A proline at the start of a helix, surrounded by largely nonpolar side chains, marks this site on the Tn3 family transposase ISPsy30 from an unclassified Pseudomonas. The binder is a nanobody, numbered sequentially along its chain. All structures and binding effects here come from calculation, not experiment.

The target, possibly a single domain of the protein: MSNKNKLLTVFSDAEQEALYGLPDFDDAQRLEYLALTESELAFASSRPSLQAQVYCVLQIGYFKAKHAFFRFDWHEVEDDCAFVLSRYFHGEAFERKAITKHEHYSQRGQIAELFGYRSWAASFLPQLAQQAEQIVRRDVMPGFVAAELIVWLSEHKIIRPGHTTLQEPGQ

The starting nanobody: EVQLVESGGGLVQPGGSLRLSCVGSGRTFSSYILGWYRQAPGQEPEFLARIFVSGTTNYADSVKGRFTISRDLAKSTVYLQMDYLKPEDTAVYYCNALPLDNLSSAWGQGTQVTVSS

In silico complex, binder last:
Amino acid sequence: MSNKNKLLTVFSDAEQEALYGLPDFDDAQRLEYLALTESELAFASSRPSLQAQVYCVLQIGYFKAKHAFFRFDWHEVEDDCAFVLSRYFHGEAFERKAITKHEHYSQRGQIAELFGYRSWAASFLPQLAQQAEQIVRRDVMPGFVAAELIVWLSEHKIIRPGHTTLQEPGQ
Amino acid sequence: EVQLVESGGGLVQPGGSLRLSCVGSGRTFSSYILGWYRQAPGQEPEFLARIFVSGTTNYADSVKGRFTISRDLAKSTVYLQMDYLKPEDTAVYYCNALPLDNLSSAWGQGTQVTVSS
């Protein structure tokens, strides 16, 4: 690990992990974030396979926790997956193959809409630039600016930039 | 990740001037908030100047009227013109570039400015 002083990083490793890292739920967090409403479960159950349904429940829970979407391998989410299978799918098993890009992006769009969130887009840059000018009248460090912009995005239900799901195909 | 390289530091007499440069690797700064900061040994980091996407500038009271931030978007470069330098301006000077499209900011490695007779 670099011995950089606080000035040399915008976010600490802990802050970066909290904002952008795949959630690592304990049992209490599984009960909180993976407890679906009827409409959430209806959407997840509409996915074309058990694999896609479990993936969707996990993405809903991770979205509740961090307001972001994640790509992950099944081995990274073993305990969460087991919880979801037990709670909603009668402990059934599925073939552990990768989710397609099409299914991943379809779920993202629909989950964001379900929670009233708008995906990040370059069209938000003018608003964000204007907000940054208002924020920094009183603060001097770029980490505070970034943190306040993240709060502003959350308050306006805009998914924050910088996670892997912001890539636009062919655009 | 953007890489930033500061230059232009050195030894200068009190009352003198220096111009610092910070070059970003291969990217335009058009959607970046750009800034200059300094840290003296044993001191907390200090904000000096910032230039917003709009071109609007912001300065710390301690340097207002003596320091000027500017940028050249075509060269992906931000500058700090420092006039009427004082011994208390002695520090390592850092540039920061904060992109608004991913909020993943970068710092340079710093350039030493020493104001001494």

That proline, the target's P142, meets binder residues Y37, N96 and W107. CDR2 lies along the target helix bearing A129, E133 and V136, while CDR3 covers the target's L128, V145 and L149. Each design is built on the best so far, called the reference, and compared with it.

The first design makes the change I33M in CDR1, where isoleucine only grazes the target's A132 and V145. I33M is a predicted gain for binding and is carried forward. Methionine rests against V145, and binder Y37 gains a hydrogen bond to the backbone of target V140. The longer, unbranched chain probably reaches a surface that isoleucine cannot.

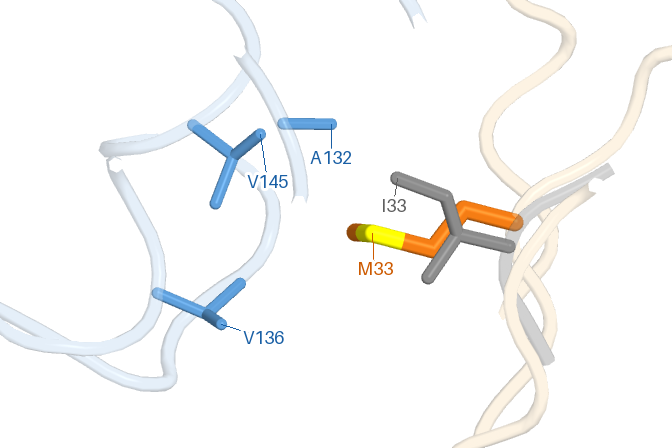
I33M beside target A132, V136 and V145, with the old side chain gray, the new one orange and the target's residues blue. Only one of the repeated predictions is pictured each time, with dashes for its possible hydrogen bonds; the text goes by what most predictions agree on, which may be fewer bonds.

S31N/R50L/N102I alters every CDR. S31 lies against target L125, R50 contacts target V136 and hydrogen-bonds to the V140 backbone, and N102 brushes target P161 and G162. The computed verdict is an improved binder, which becomes the reference. N31 loosens its hold on L125, L50 keeps V136 without the hydrogen bond, and the I102 backbone bonds to target Y20. Leucine may suit the valine-rich patch better than a charged arginine, but the credit cannot be divided.

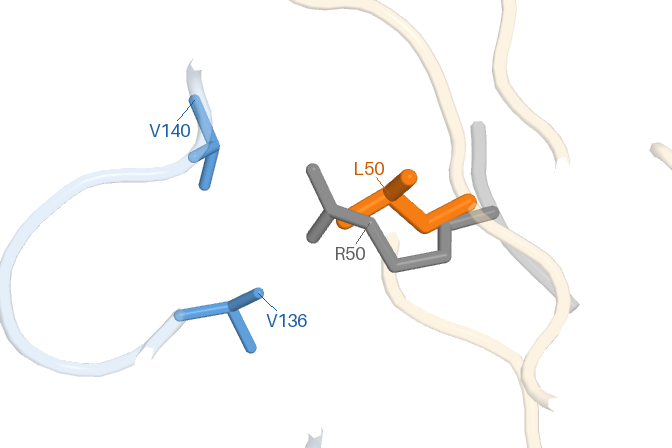
R50L with target V136 and V140.

L98V shortens a CDR3 leucine that sits on the target's V145 and A146. By the model's reckoning, this is a far weaker binder than the reference. Valine contacts target P142 instead, and the nanobody shifts. Nonpolar character alone is evidently not enough here, and leucine's reach seems to matter.

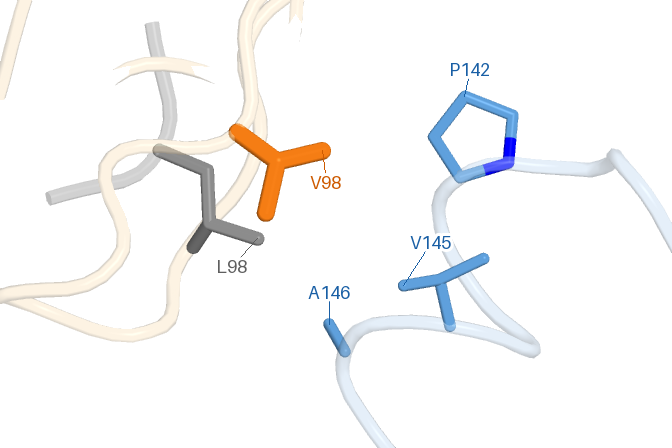
L98V among target P142, V145 and A146.

In R27K/F52H/L98I, CDR1's R27 has no lasting target contact, CDR2's F52 lies on target E133 and V136, and L98 covers target V145 and A146. According to the prediction, the variant binds much worse, with no reliable placement on the target. Isoleucine branches next to the backbone, as valine does, and may fit poorly at 98, though the polar histidine could also be responsible.

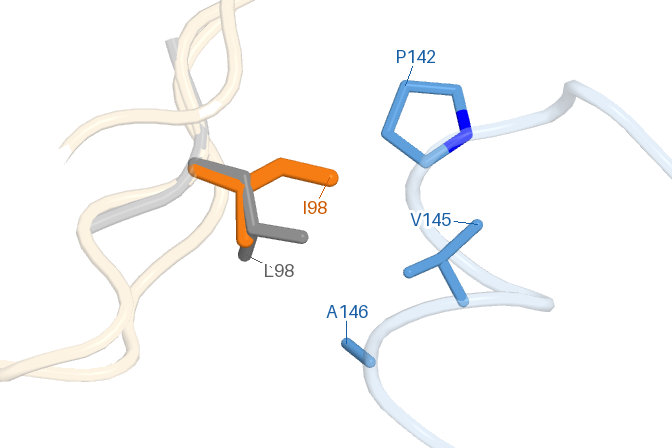
L98I near target P142, V145 and A146, with the variant laid onto the reference pose.

S54W/N96I/S105D replaces small polar residues. S54 in CDR2 hydrogen-bonds to target E133, while in CDR3 N96 touches target P142 and S105 hydrogen-bonds to target E15. Computationally, the variant compares very unfavorably with the reference, and its position is uncertain. Tryptophan removes a hydroxyl and adds bulk, and aspartate would put a negative charge beside E15. Either could hurt, as could the branching at 96.

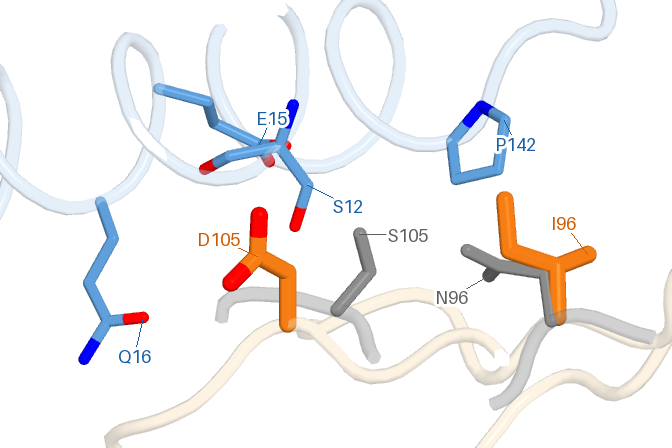
S105D and N96I near target E15, Q16 and P142, overlaid on the reference pose.

N96Y/L98S/D101L stays within CDR3. N96 meets target P142, L98 meets target V145 and A146, and D101 skims target W120, L125 and P161. The set is a large predicted loss, and no trustworthy complex emerges. Serine gives up leucine's nonpolar surface and tyrosine may crowd the proline, so the merit of leucine at 101 remains unknown.

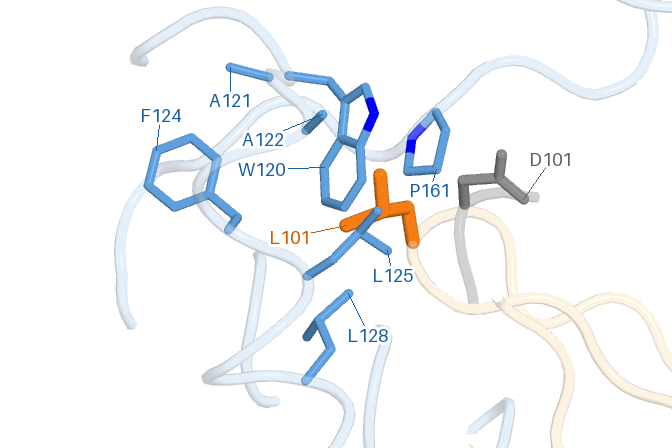
D101L near target W120, L125 and P161, superposed on the reference pose.

F52V removes the CDR2 ring that lies across target E133 and V136. The modelled verdict is an equivalent binder, and the reference stands. Valine keeps the E133 contact and lets go of V136, which suggests that the ring is dispensable when a nonpolar group takes its place.

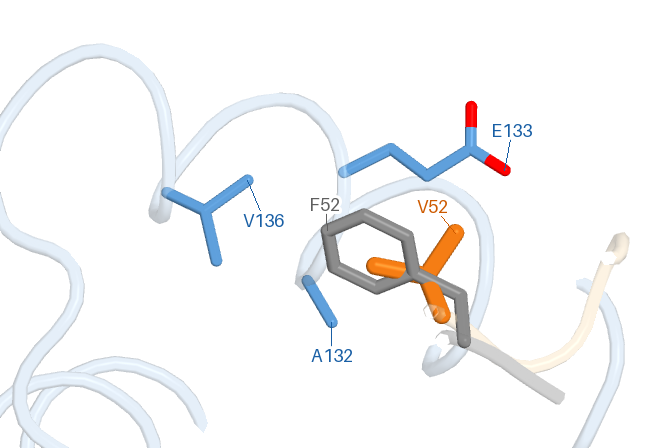
F52V against target A132, E133 and V136.

V53Q/T56H/N96F changes V53, which rests on target A129, its CDR2 neighbor T56, which just reaches target E133, and N96 on target P142. The model makes this a much weaker binder. Q53 and F96 keep their partners, and H56 hydrogen-bonds to E133. The nanobody shifts, however: its Y37 picks up target L8, while its L98 loses target A146 and its L100 loses target L128. The added bulk may lever CDR3 off its nonpolar bed.

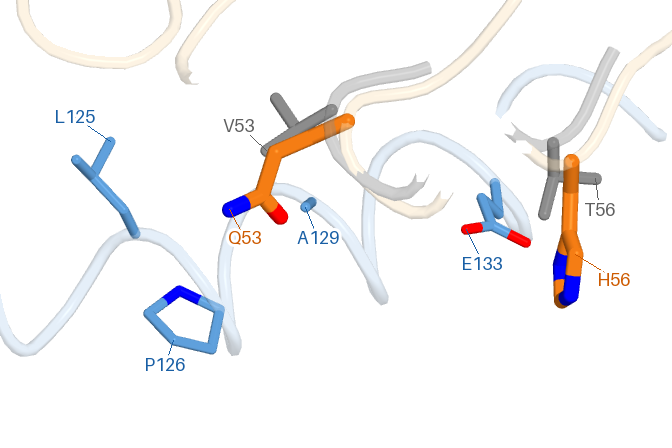
V53Q and T56H near target A129 and E133.

N58W enlarges a CDR2 residue in faint contact with target V136. The variant is predicted to bind about as well as the reference and is not kept. Tryptophan spreads over target V136 and R137, but extra contact here, probably at the rim of the site, brings no clear benefit.

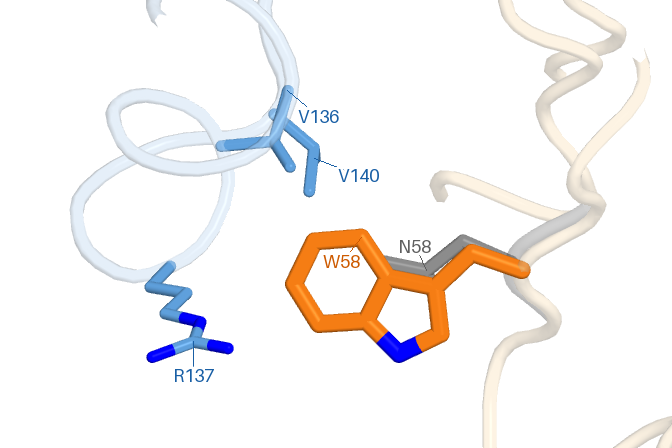
N58W with target V136, R137 and V140.

Y32S/S104R pairs CDR1's Y32, which has no persistent target contact, with CDR3's S104, which touches target Y20. In the calculation it compares favorably and becomes the reference. S32 still makes no steady contact, R104 lies against Y20, and binder I102 settles on target G162. Arginine's long chain and flat, charged tip suit an aromatic neighbor, although an indirect effect of Y32S cannot be excluded.

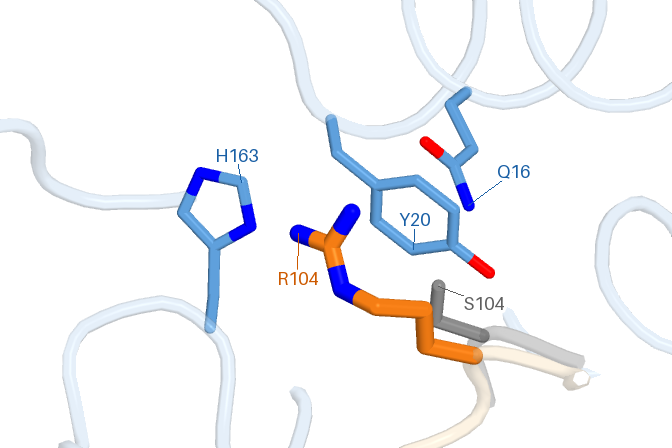
S104R beside target Q16, Y20 and H163.

T56E alters the CDR2 threonine that lightly touches target E133. T56E is a large computed loss for binding, leaving no dependable pose. Repulsion between the two glutamates is the likely cause. Even a marginal position can matter when its charge changes.

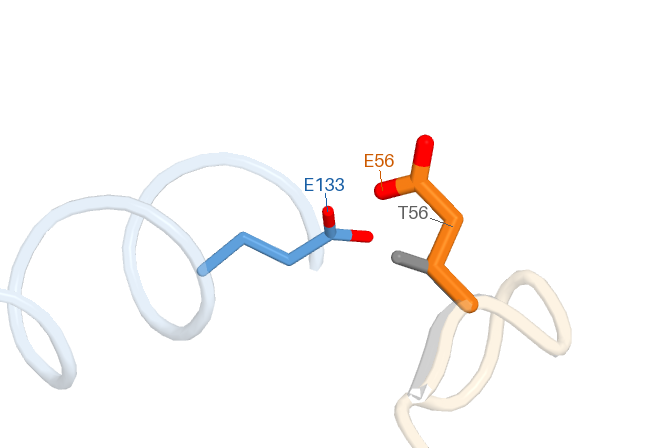
T56E near target E133, laid onto the reference pose.

F52Y adds a hydroxyl to the ring lying on target E133 and V136. The predicted verdict is a badly impaired binder that the model cannot place with confidence. Since valine is tolerated and histidine appears in another poor design, this spot may accept nonpolar groups but have no room or partner for a polar one.

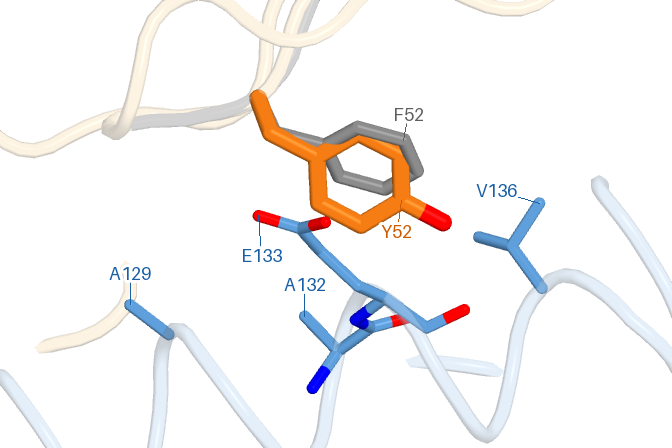
F52Y near target A132, E133 and V136, overlaid on the reference pose.

L100S/D101H changes the middle of CDR3, where L100 rests on target L128 and A129, and D101 grazes target W120, L125, P161 and G162. By the model's reckoning, the variant is far weaker, and its placement is unresolved. Losing leucine's nonpolar contact is a plausible cause, though histidine may contribute.

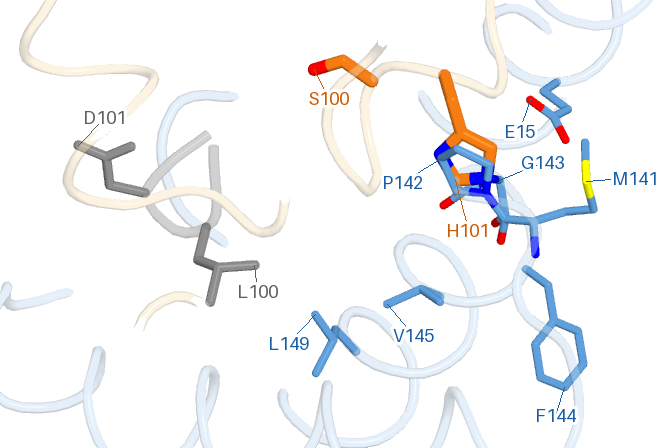
L100S and D101H, superposed on the reference pose, with target residues including P142, V145 and L149.

M33R/L100Q/D101I alters the same pair, L100 on target L128 and A129 and the loosely engaged D101, together with M33 on target V145. The prediction is much worse binding, again without a credible pose. Arginine and glutamine would bring polar groups onto nonpolar surfaces. D101 is also lost in every design that changes L100, so their roles cannot be separated.

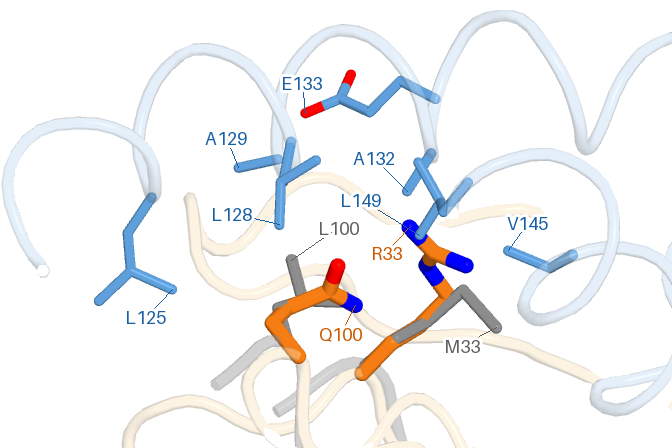
L100Q and M33R near target L128, A129 and V145, laid onto the reference pose.

F52Y/L103V involves F52, on target E133 and V136, and CDR3's L103, which contacts target L149 and P161 and bonds through its backbone to target Y20. Computationally, the pair fares far worse than the reference. The nanobody docks differently, with Y52 at target M141 and V103 among target A65, K66, H67, I150 and V151. F52Y is damaging alone, so this says little about valine at 103.

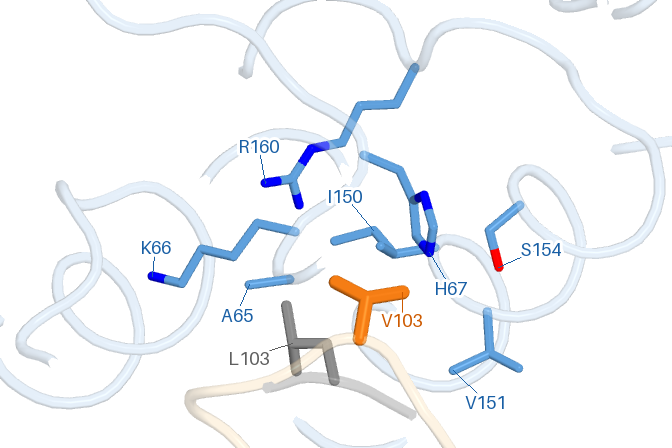
L103V among target A65, K66, H67, I150 and V151, with the old binder laid onto the new pose.

L98Q/R104I replaces L98, on target V145 and A146, and R104, on target Y20. The pair is a predicted loss for binding. Q98 turns to target P142 and hydrogen-bonds to its backbone, while I104 touches target Q16 and Y20. The backbone bond to Y20 passes from binder L103 to I102, and binder L50 loses target V140. As with valine at 98, leaving V145 and A146 may be the cost, though R104I could share the blame.

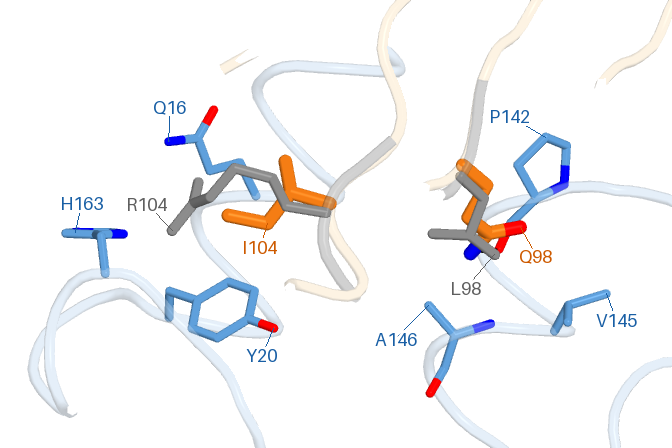
L98Q and R104I with target Y20, P142, V145 and A146.

The best design overall carries S31N/Y32S/I33M/R50L/N102I/S104R. It is predicted to bind far better than the starting nanobody, with a confidently modelled interface.

Its sequence: EVQLVESGGGLVQPGGSLRLSCVGSGRTFSNSMLGWYRQAPGQEPEFLALIFVSGTTNYADSVKGRFTISRDLAKSTVYLQMDYLKPEDTAVYYCNALPLDILRSAWGQGTQVTVSS

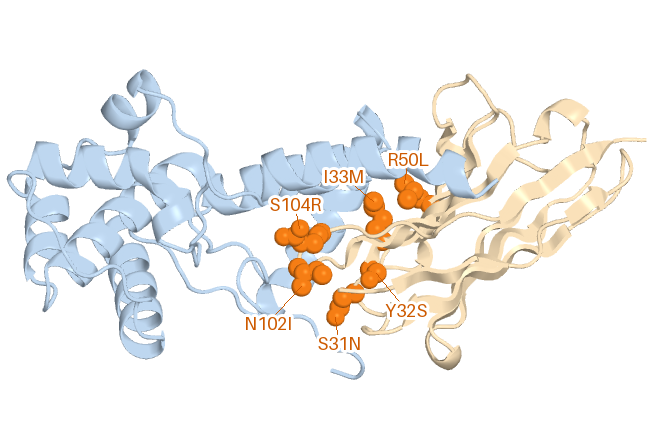
The whole final complex, with the target pale blue, the binder pale orange and the side chains that differ from the start as orange spheres.

For this target, the predictions favor well-fitted nonpolar side chains along the helices. The clearest cases are binder M33 on target V145, binder L98 on target V145 and A146, and a nonpolar residue at binder position 52, either phenylalanine or valine. With support only from combined changes, they also favor L50 on the target's V136 and V140, L100 on its L128 and A129, and R104 against its Y20. The best design keeps L103 on target L149, S54 bonded to target E133, and the compact N96 beside Y37 and W107 around target P142.

The predictions argue against valine at binder position 98, tyrosine at 52 and an acidic side chain at 56, next to target E133. Less firmly, they disfavor larger nonpolar residues at 96 and polar ones at 98 or 100. Added contacts are not expected to pay if they draw CDR3 away from the target's nonpolar surface.